The target was a BIG2 domain-containing protein.

Target sequence: MVDTFRIYKKDGTKVTEGASPLSITGVAANTQVAKGDYTAVRVSGDVESAKVDIPAFKTLPIAVTGVTLDKTAADVEQGATLKLTPTVAPANATDKSGAWASSNTAIATVSGGTVTVKSDATVDGTTEISFTTTDGGKAAKCTVTAKAKAEG

Starting binder: QSFKELLKELKELIKEAKKRGYKVLKAKFFNKYFNILILWREGGEVKVVLASKNPVESVKEAIENVKKILSQ

All structures and outcomes below were predicted rather than measured, and real binding may differ.

Trial 1 combined p.Leu25Lys and p.Glu45Arg and was predicted to be highly beneficial. In the binder's first strand, Leu25 had made no lasting contact, whereas lysine lay against target Pro55 and hydrogen-bonded to the Ala56 backbone. In the third strand, Arg45 kept the contact with target Thr25 and added Ser23, while binder Trp40 lost target Thr59 and Leu60. Long side chains with polar tips plausibly suited both sites, though their contributions were not separated. This variant became the reference.

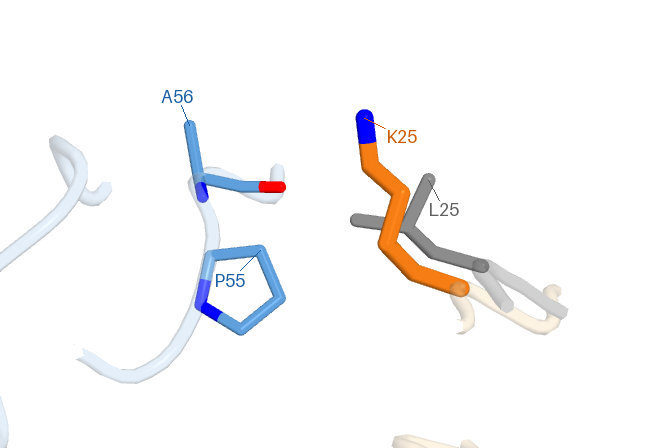
The p.Leu25Lys site with target Pro55 and Ala56, showing the old side chain in gray, the new in orange and target residues in blue. Only one of the repeated predictions is pictured each time, with dashes for its possible hydrogen bonds; the description keeps to bonds found in a majority of the models.

Trial 2, p.Ala27Ile with p.Val49Gln, was expected to hurt badly. Binder loop residue Ala27 had rested on target Pro55, and third-strand Val49 had grazed target Ser20 and Pro21. The variant could not be placed reliably, so its contacts offered no explanation.

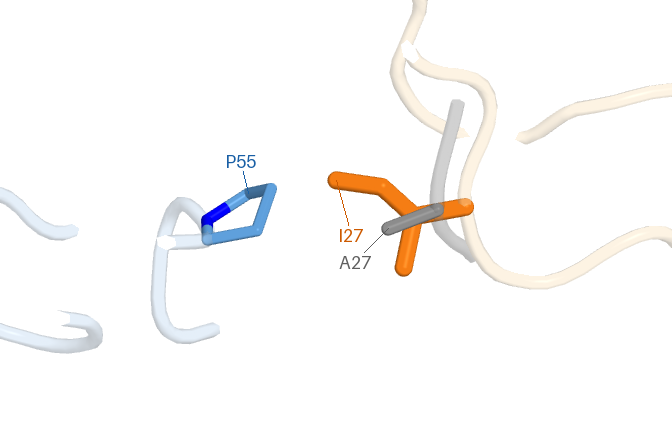
The p.Ala27Ile site beside target Pro55.

In trial 3, p.Val49Ile alone was predicted to be deleterious. Isoleucine brushed target Ser20 and Pro21 just as valine had. Elsewhere, the binder gained contacts with target Arg42, but its Phe34 came off target Phe5 and its Asn65 stopped packing against target Ser20. The extra bulk may have shifted how the binder sat.

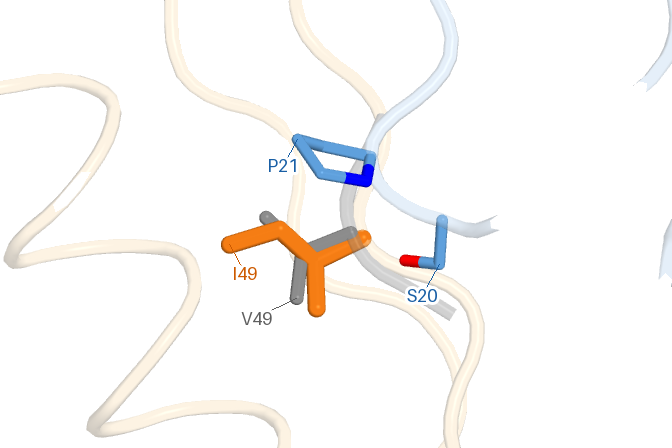
The p.Val49Ile site with target Ser20 and Pro21.

Trial 4 paired p.Arg41Leu with p.Val46Met, giving what was expected to be a much weaker binder. Second-strand Arg41 had only skimmed target Leu60, but third-strand Val46 had shared a backbone hydrogen bond with target Ile24 and packed against Ile24 and Phe57. No dependable complex emerged. Losing a strand-favoring valine where the chains paired was a possible cause.

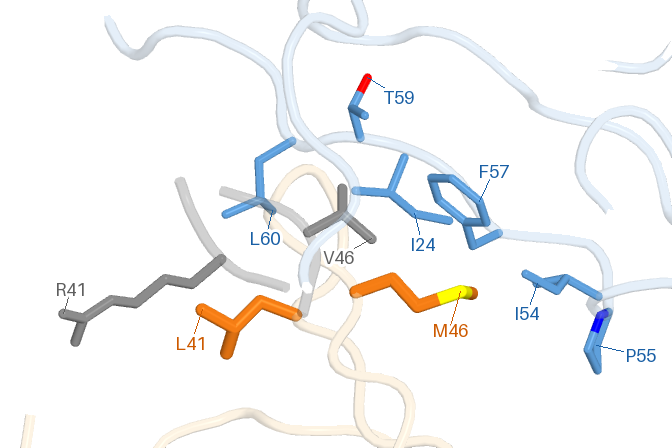
The p.Val46Met and p.Arg41Leu sites with target residues including Ile24, Phe57 and Leu60.

Trial 5 introduced p.Ser52Gln, which was predicted to be damaging. This binder loop serine had hydrogen-bonded to target Asp3, whereas glutamine merely grazed target Arg42. The longer side chain probably could not reproduce the geometry of that bond.

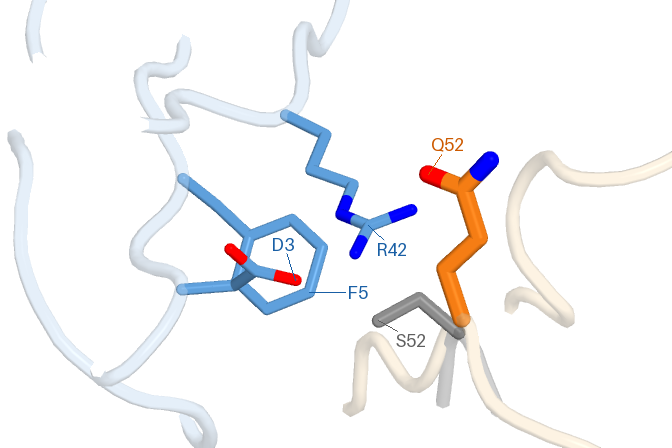
The p.Ser52Gln site with target Asp3, Phe5 and Arg42.

For p.Phe29Asp, in trial 6, the prediction was neutral. Both side chains lay against target Val52, suggesting that this binder loop position did not need an aromatic ring. The mutation was not kept.

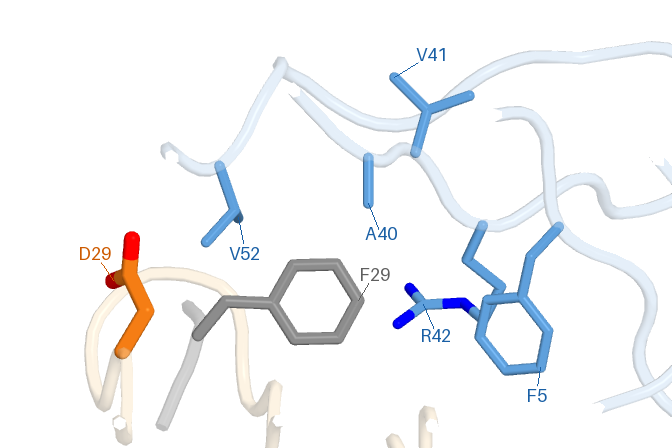
The p.Phe29Asp site with target residues including Phe5, Arg42 and Val52.

Trial 7, p.Lys23Val plus p.Val48Asp, was predicted to be severely deleterious. Binder Lys23 had leaned on target Leu60, while third-strand Val48 had packed against target Ile7 and Ile24 and paired with the Leu22 backbone. The variant had no credible binding mode. Burying a carboxylate between isoleucines is costly and seemed the likelier cause, although neither mutation was tested alone.

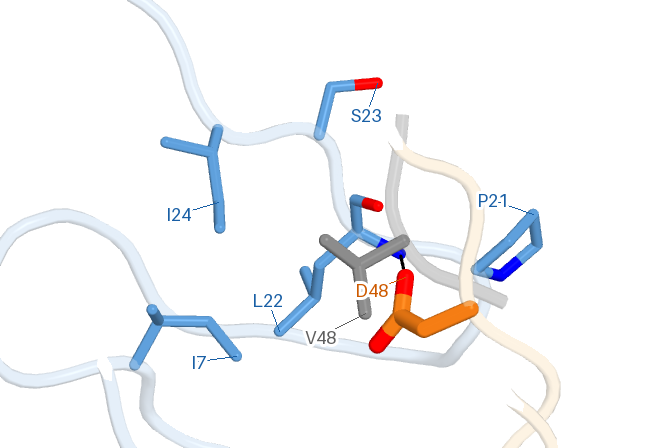
The p.Val48Asp site with target residues including Ile7, Leu22 and Ile24.

Trial 8 made the single mutation p.Ile38Leu, which was expected to help. From the binder's second strand, both residues contacted target Ile54, Pro55 and Phe57, so the partners alone did not explain the gain. Leucine branches farther from the backbone and may have fitted this hydrophobic patch more comfortably. Leu38 joined the reference.

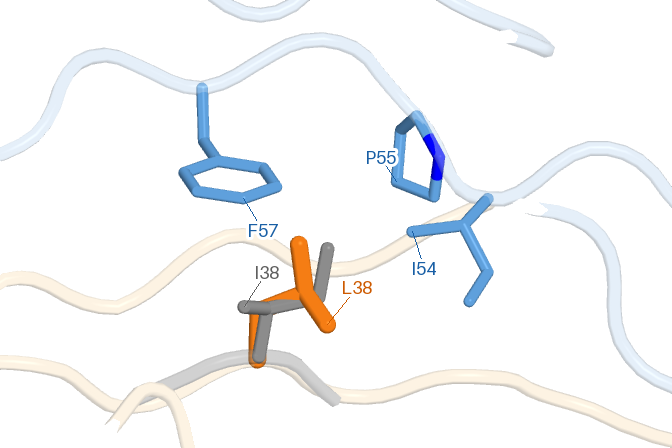
The p.Ile38Leu site with target Ile54, Pro55 and Phe57.

In trial 9, p.Phe29Asp together with p.Arg41Gly was predicted to be advantageous. Binder Phe29 had no stable partner in this reference, but Asp29 formed a salt bridge with target Lys35. Gly41, like arginine, hardly reached target Leu60. Among other shifts, binder Val46 and Val48 gained packing on target Ile24 and Ile54, respectively, while binder Leu38 lost target Pro55 and binder Glu42 lost its bond to target Ala63. Since Asp29 had been neutral on the earlier background, the salt bridge could not simply be credited. Both mutations were carried forward.

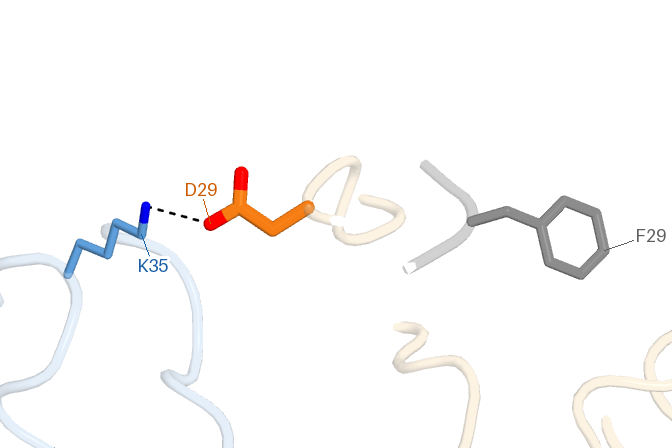
The p.Phe29Asp site with target Lys35, the old binder superimposed on the new pose.

Trial 10 combined p.Gly41Met and p.Val46Met and was expected to hurt greatly. Met41 stayed marginal to target Leu60, and Met46 kept valine's contacts with target Ile24 and Phe57. Contacts rearranged farther off, with binder Lys25 leaving target Pro55 and binder Asn31 leaving target Val52. Both Met46 variants had thus fared very poorly, but each also changed position 41.

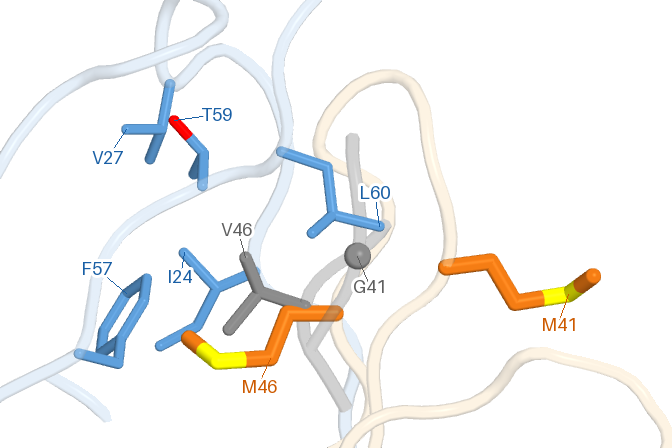
The p.Val46Met and p.Gly41Met sites with target residues including Ile24, Phe57 and Leu60.

With p.Asn31Glu and p.Leu38Lys, trial 11 was expected to yield a far weaker binder. Loop residue Asn31 had rested on target Val52, and binder Leu38 on target Ile54 and Phe57. No reliable placement was found, perhaps because both mutations presented charges to nonpolar surfaces.

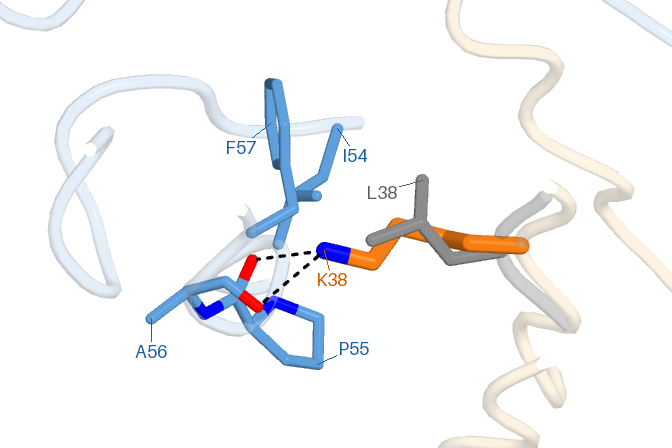
The p.Leu38Lys site with target Ile54, Pro55, Ala56 and Phe57.

Trial 12 coupled p.Asn31Glu to p.Phe34Lys and was predicted to be very damaging. Glu31 lost target Val52. In the same binder loop, Phe34 had nestled among target Phe5, Ala40, Val41, Arg42 and Val52, of which lysine retained only Val52. Neighboring binder Tyr33 also lost its contacts. Removing the ring probably loosened the loop, though Glu31 may have contributed.

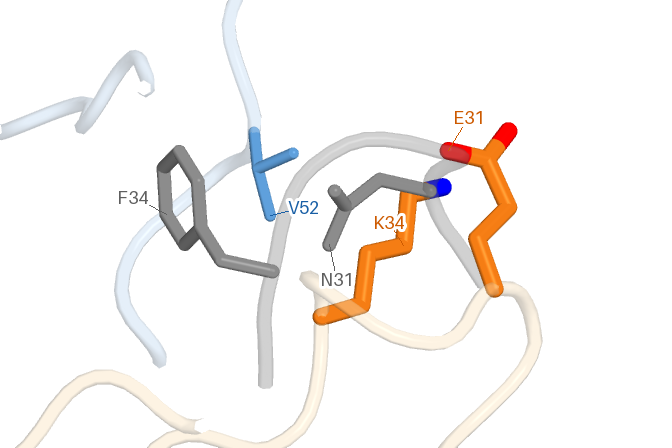
The p.Phe34Lys and p.Asn31Glu sites with target Val52, the old binder superimposed on the new pose.

The pair in trial 13, p.Ala27Tyr and p.Ile36Trp, was predicted to be strongly deleterious. Tyr27 stayed on target Pro55, and second-strand Trp36 packed against target Val52 and Pro55, which isoleucine had only brushed. However, binder Asp29 lost its salt bridge, and binder Asn31 and Tyr33 lost packing. The large rings may have displaced the loop.

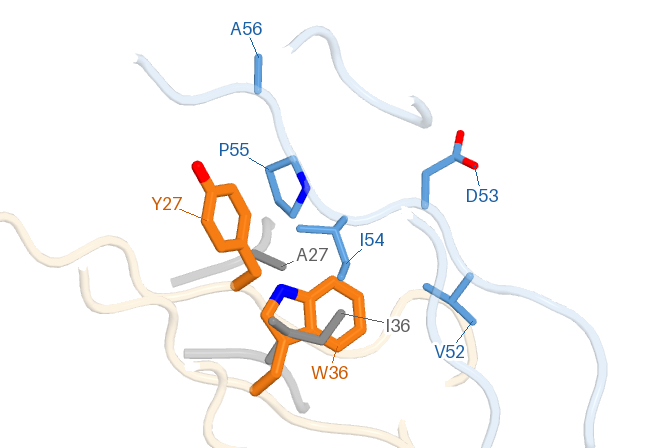
The p.Ile36Trp and p.Ala27Tyr sites with target Val52 through Ala56.

Trial 14, p.Glu42Val with p.Lys47Tyr, was expected to hurt. Second-strand Glu42 had lightly touched target Leu60, Pro61 and Ala63, and valine made no persistent contact. Third-strand Lys47 had packed against and hydrogen-bonded to target Ser23, whereas tyrosine only grazed Leu22 and Ser23. That lost polar contact may explain part of the decline.

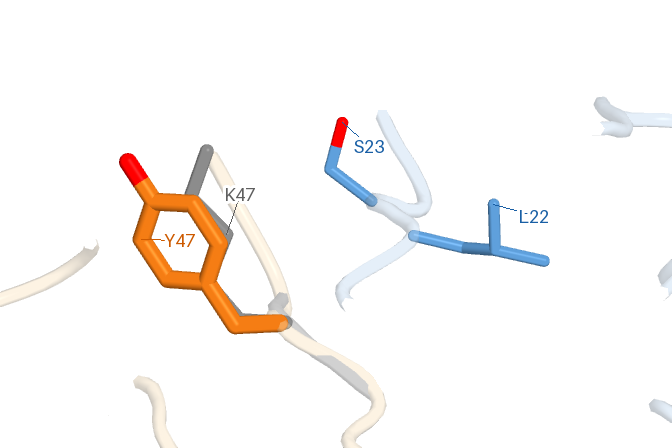
The p.Lys47Tyr site with target Leu22 and Ser23.

In trial 15, p.Leu38Ser was predicted to be severely damaging. Leucine had covered target Ile54 and Phe57, and with serine the binder could no longer be positioned with confidence. This single mutation argued that the patch needed a substantial hydrophobic partner.

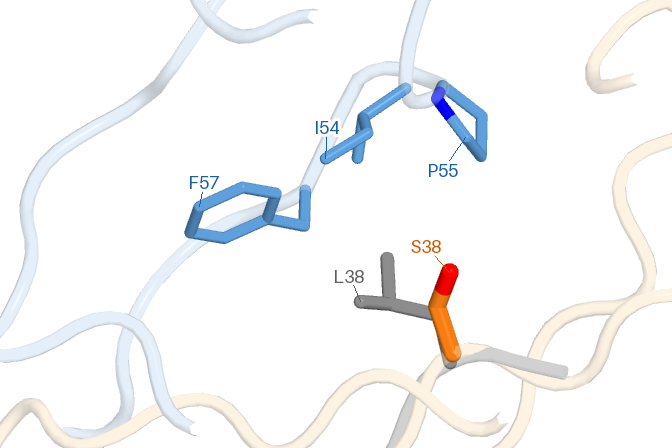
The p.Leu38Ser site with target Ile54, Pro55 and Phe57.

Trial 16 brought together p.Gly41Ala and p.Glu42Lys, and a much weaker binder was expected. Ala41 remained peripheral, while Lys42 settled against target Leu60. Meanwhile binder Val46, Lys47 and Val48 lost packing on target Ile24, Ser23 and Ile54, respectively. Contact at the edge may have come at the expense of the paired strand.

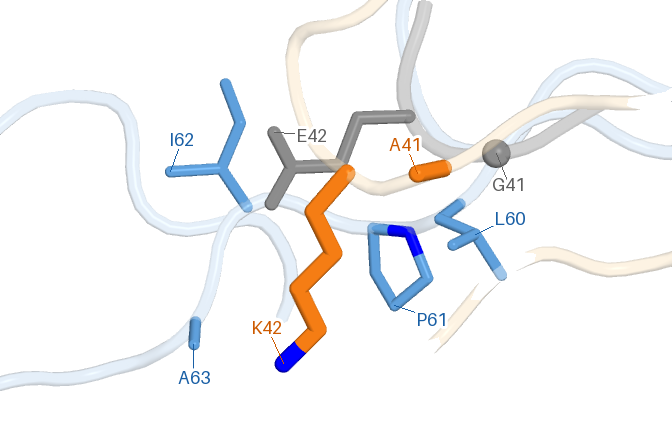
The p.Glu42Lys and p.Gly41Ala sites with target Leu60 through Ala63.

The best design was that of trial 9, carrying p.Leu25Lys, p.Phe29Asp, p.Ile38Leu, p.Arg41Gly and p.Glu45Arg. Its interface was modelled confidently, and it was expected to be a far stronger binder than the start.

Final binder: QSFKELLKELKELIKEAKKRGYKVKKAKDFNKYFNILLLWGEGGRVKVVLASKNPVESVKEAIENVKKILSQ

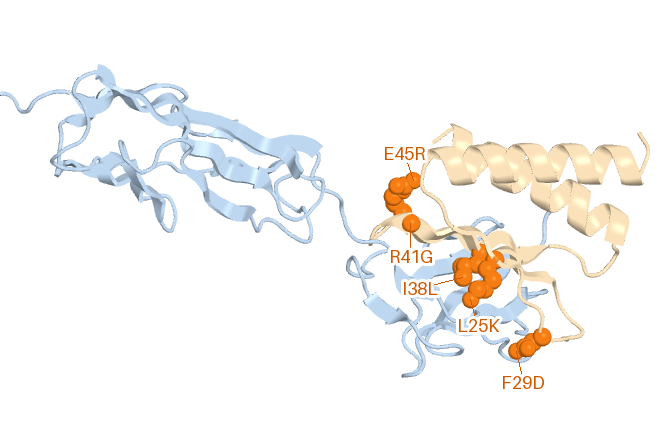
The whole final complex, with the target pale blue, the binder pale orange and side chains that differ from the start as orange spheres.

Overall, the predictions favored a binder strand paired with the backbone of target Leu22 and Ile24, with compact hydrophobic residues at binder positions 46 and 48 and Leu50 against target Phe5. They preferred leucine at binder position 38, facing target Ile54 and Phe57, and supported keeping binder Phe34 in the pocket around target Phe5 and Val52. Binder Trp40 also met target Phe57, and the second helix covered target Pro21. Around this core, the favored design placed its Lys25 by the target Ala56 backbone, its Asp29 by target Lys35 and its Lys47 by target Ser23, and retained its small Ala27, Gly41 and Ser52.

The predictions disfavored a small polar residue at binder position 38 and the larger replacements tried at 49 and 52. Less certainly, because the mutations came in pairs, they argued against charges at 31, 34, 38 and 48, methionine at 46, and large rings at 27 and 36.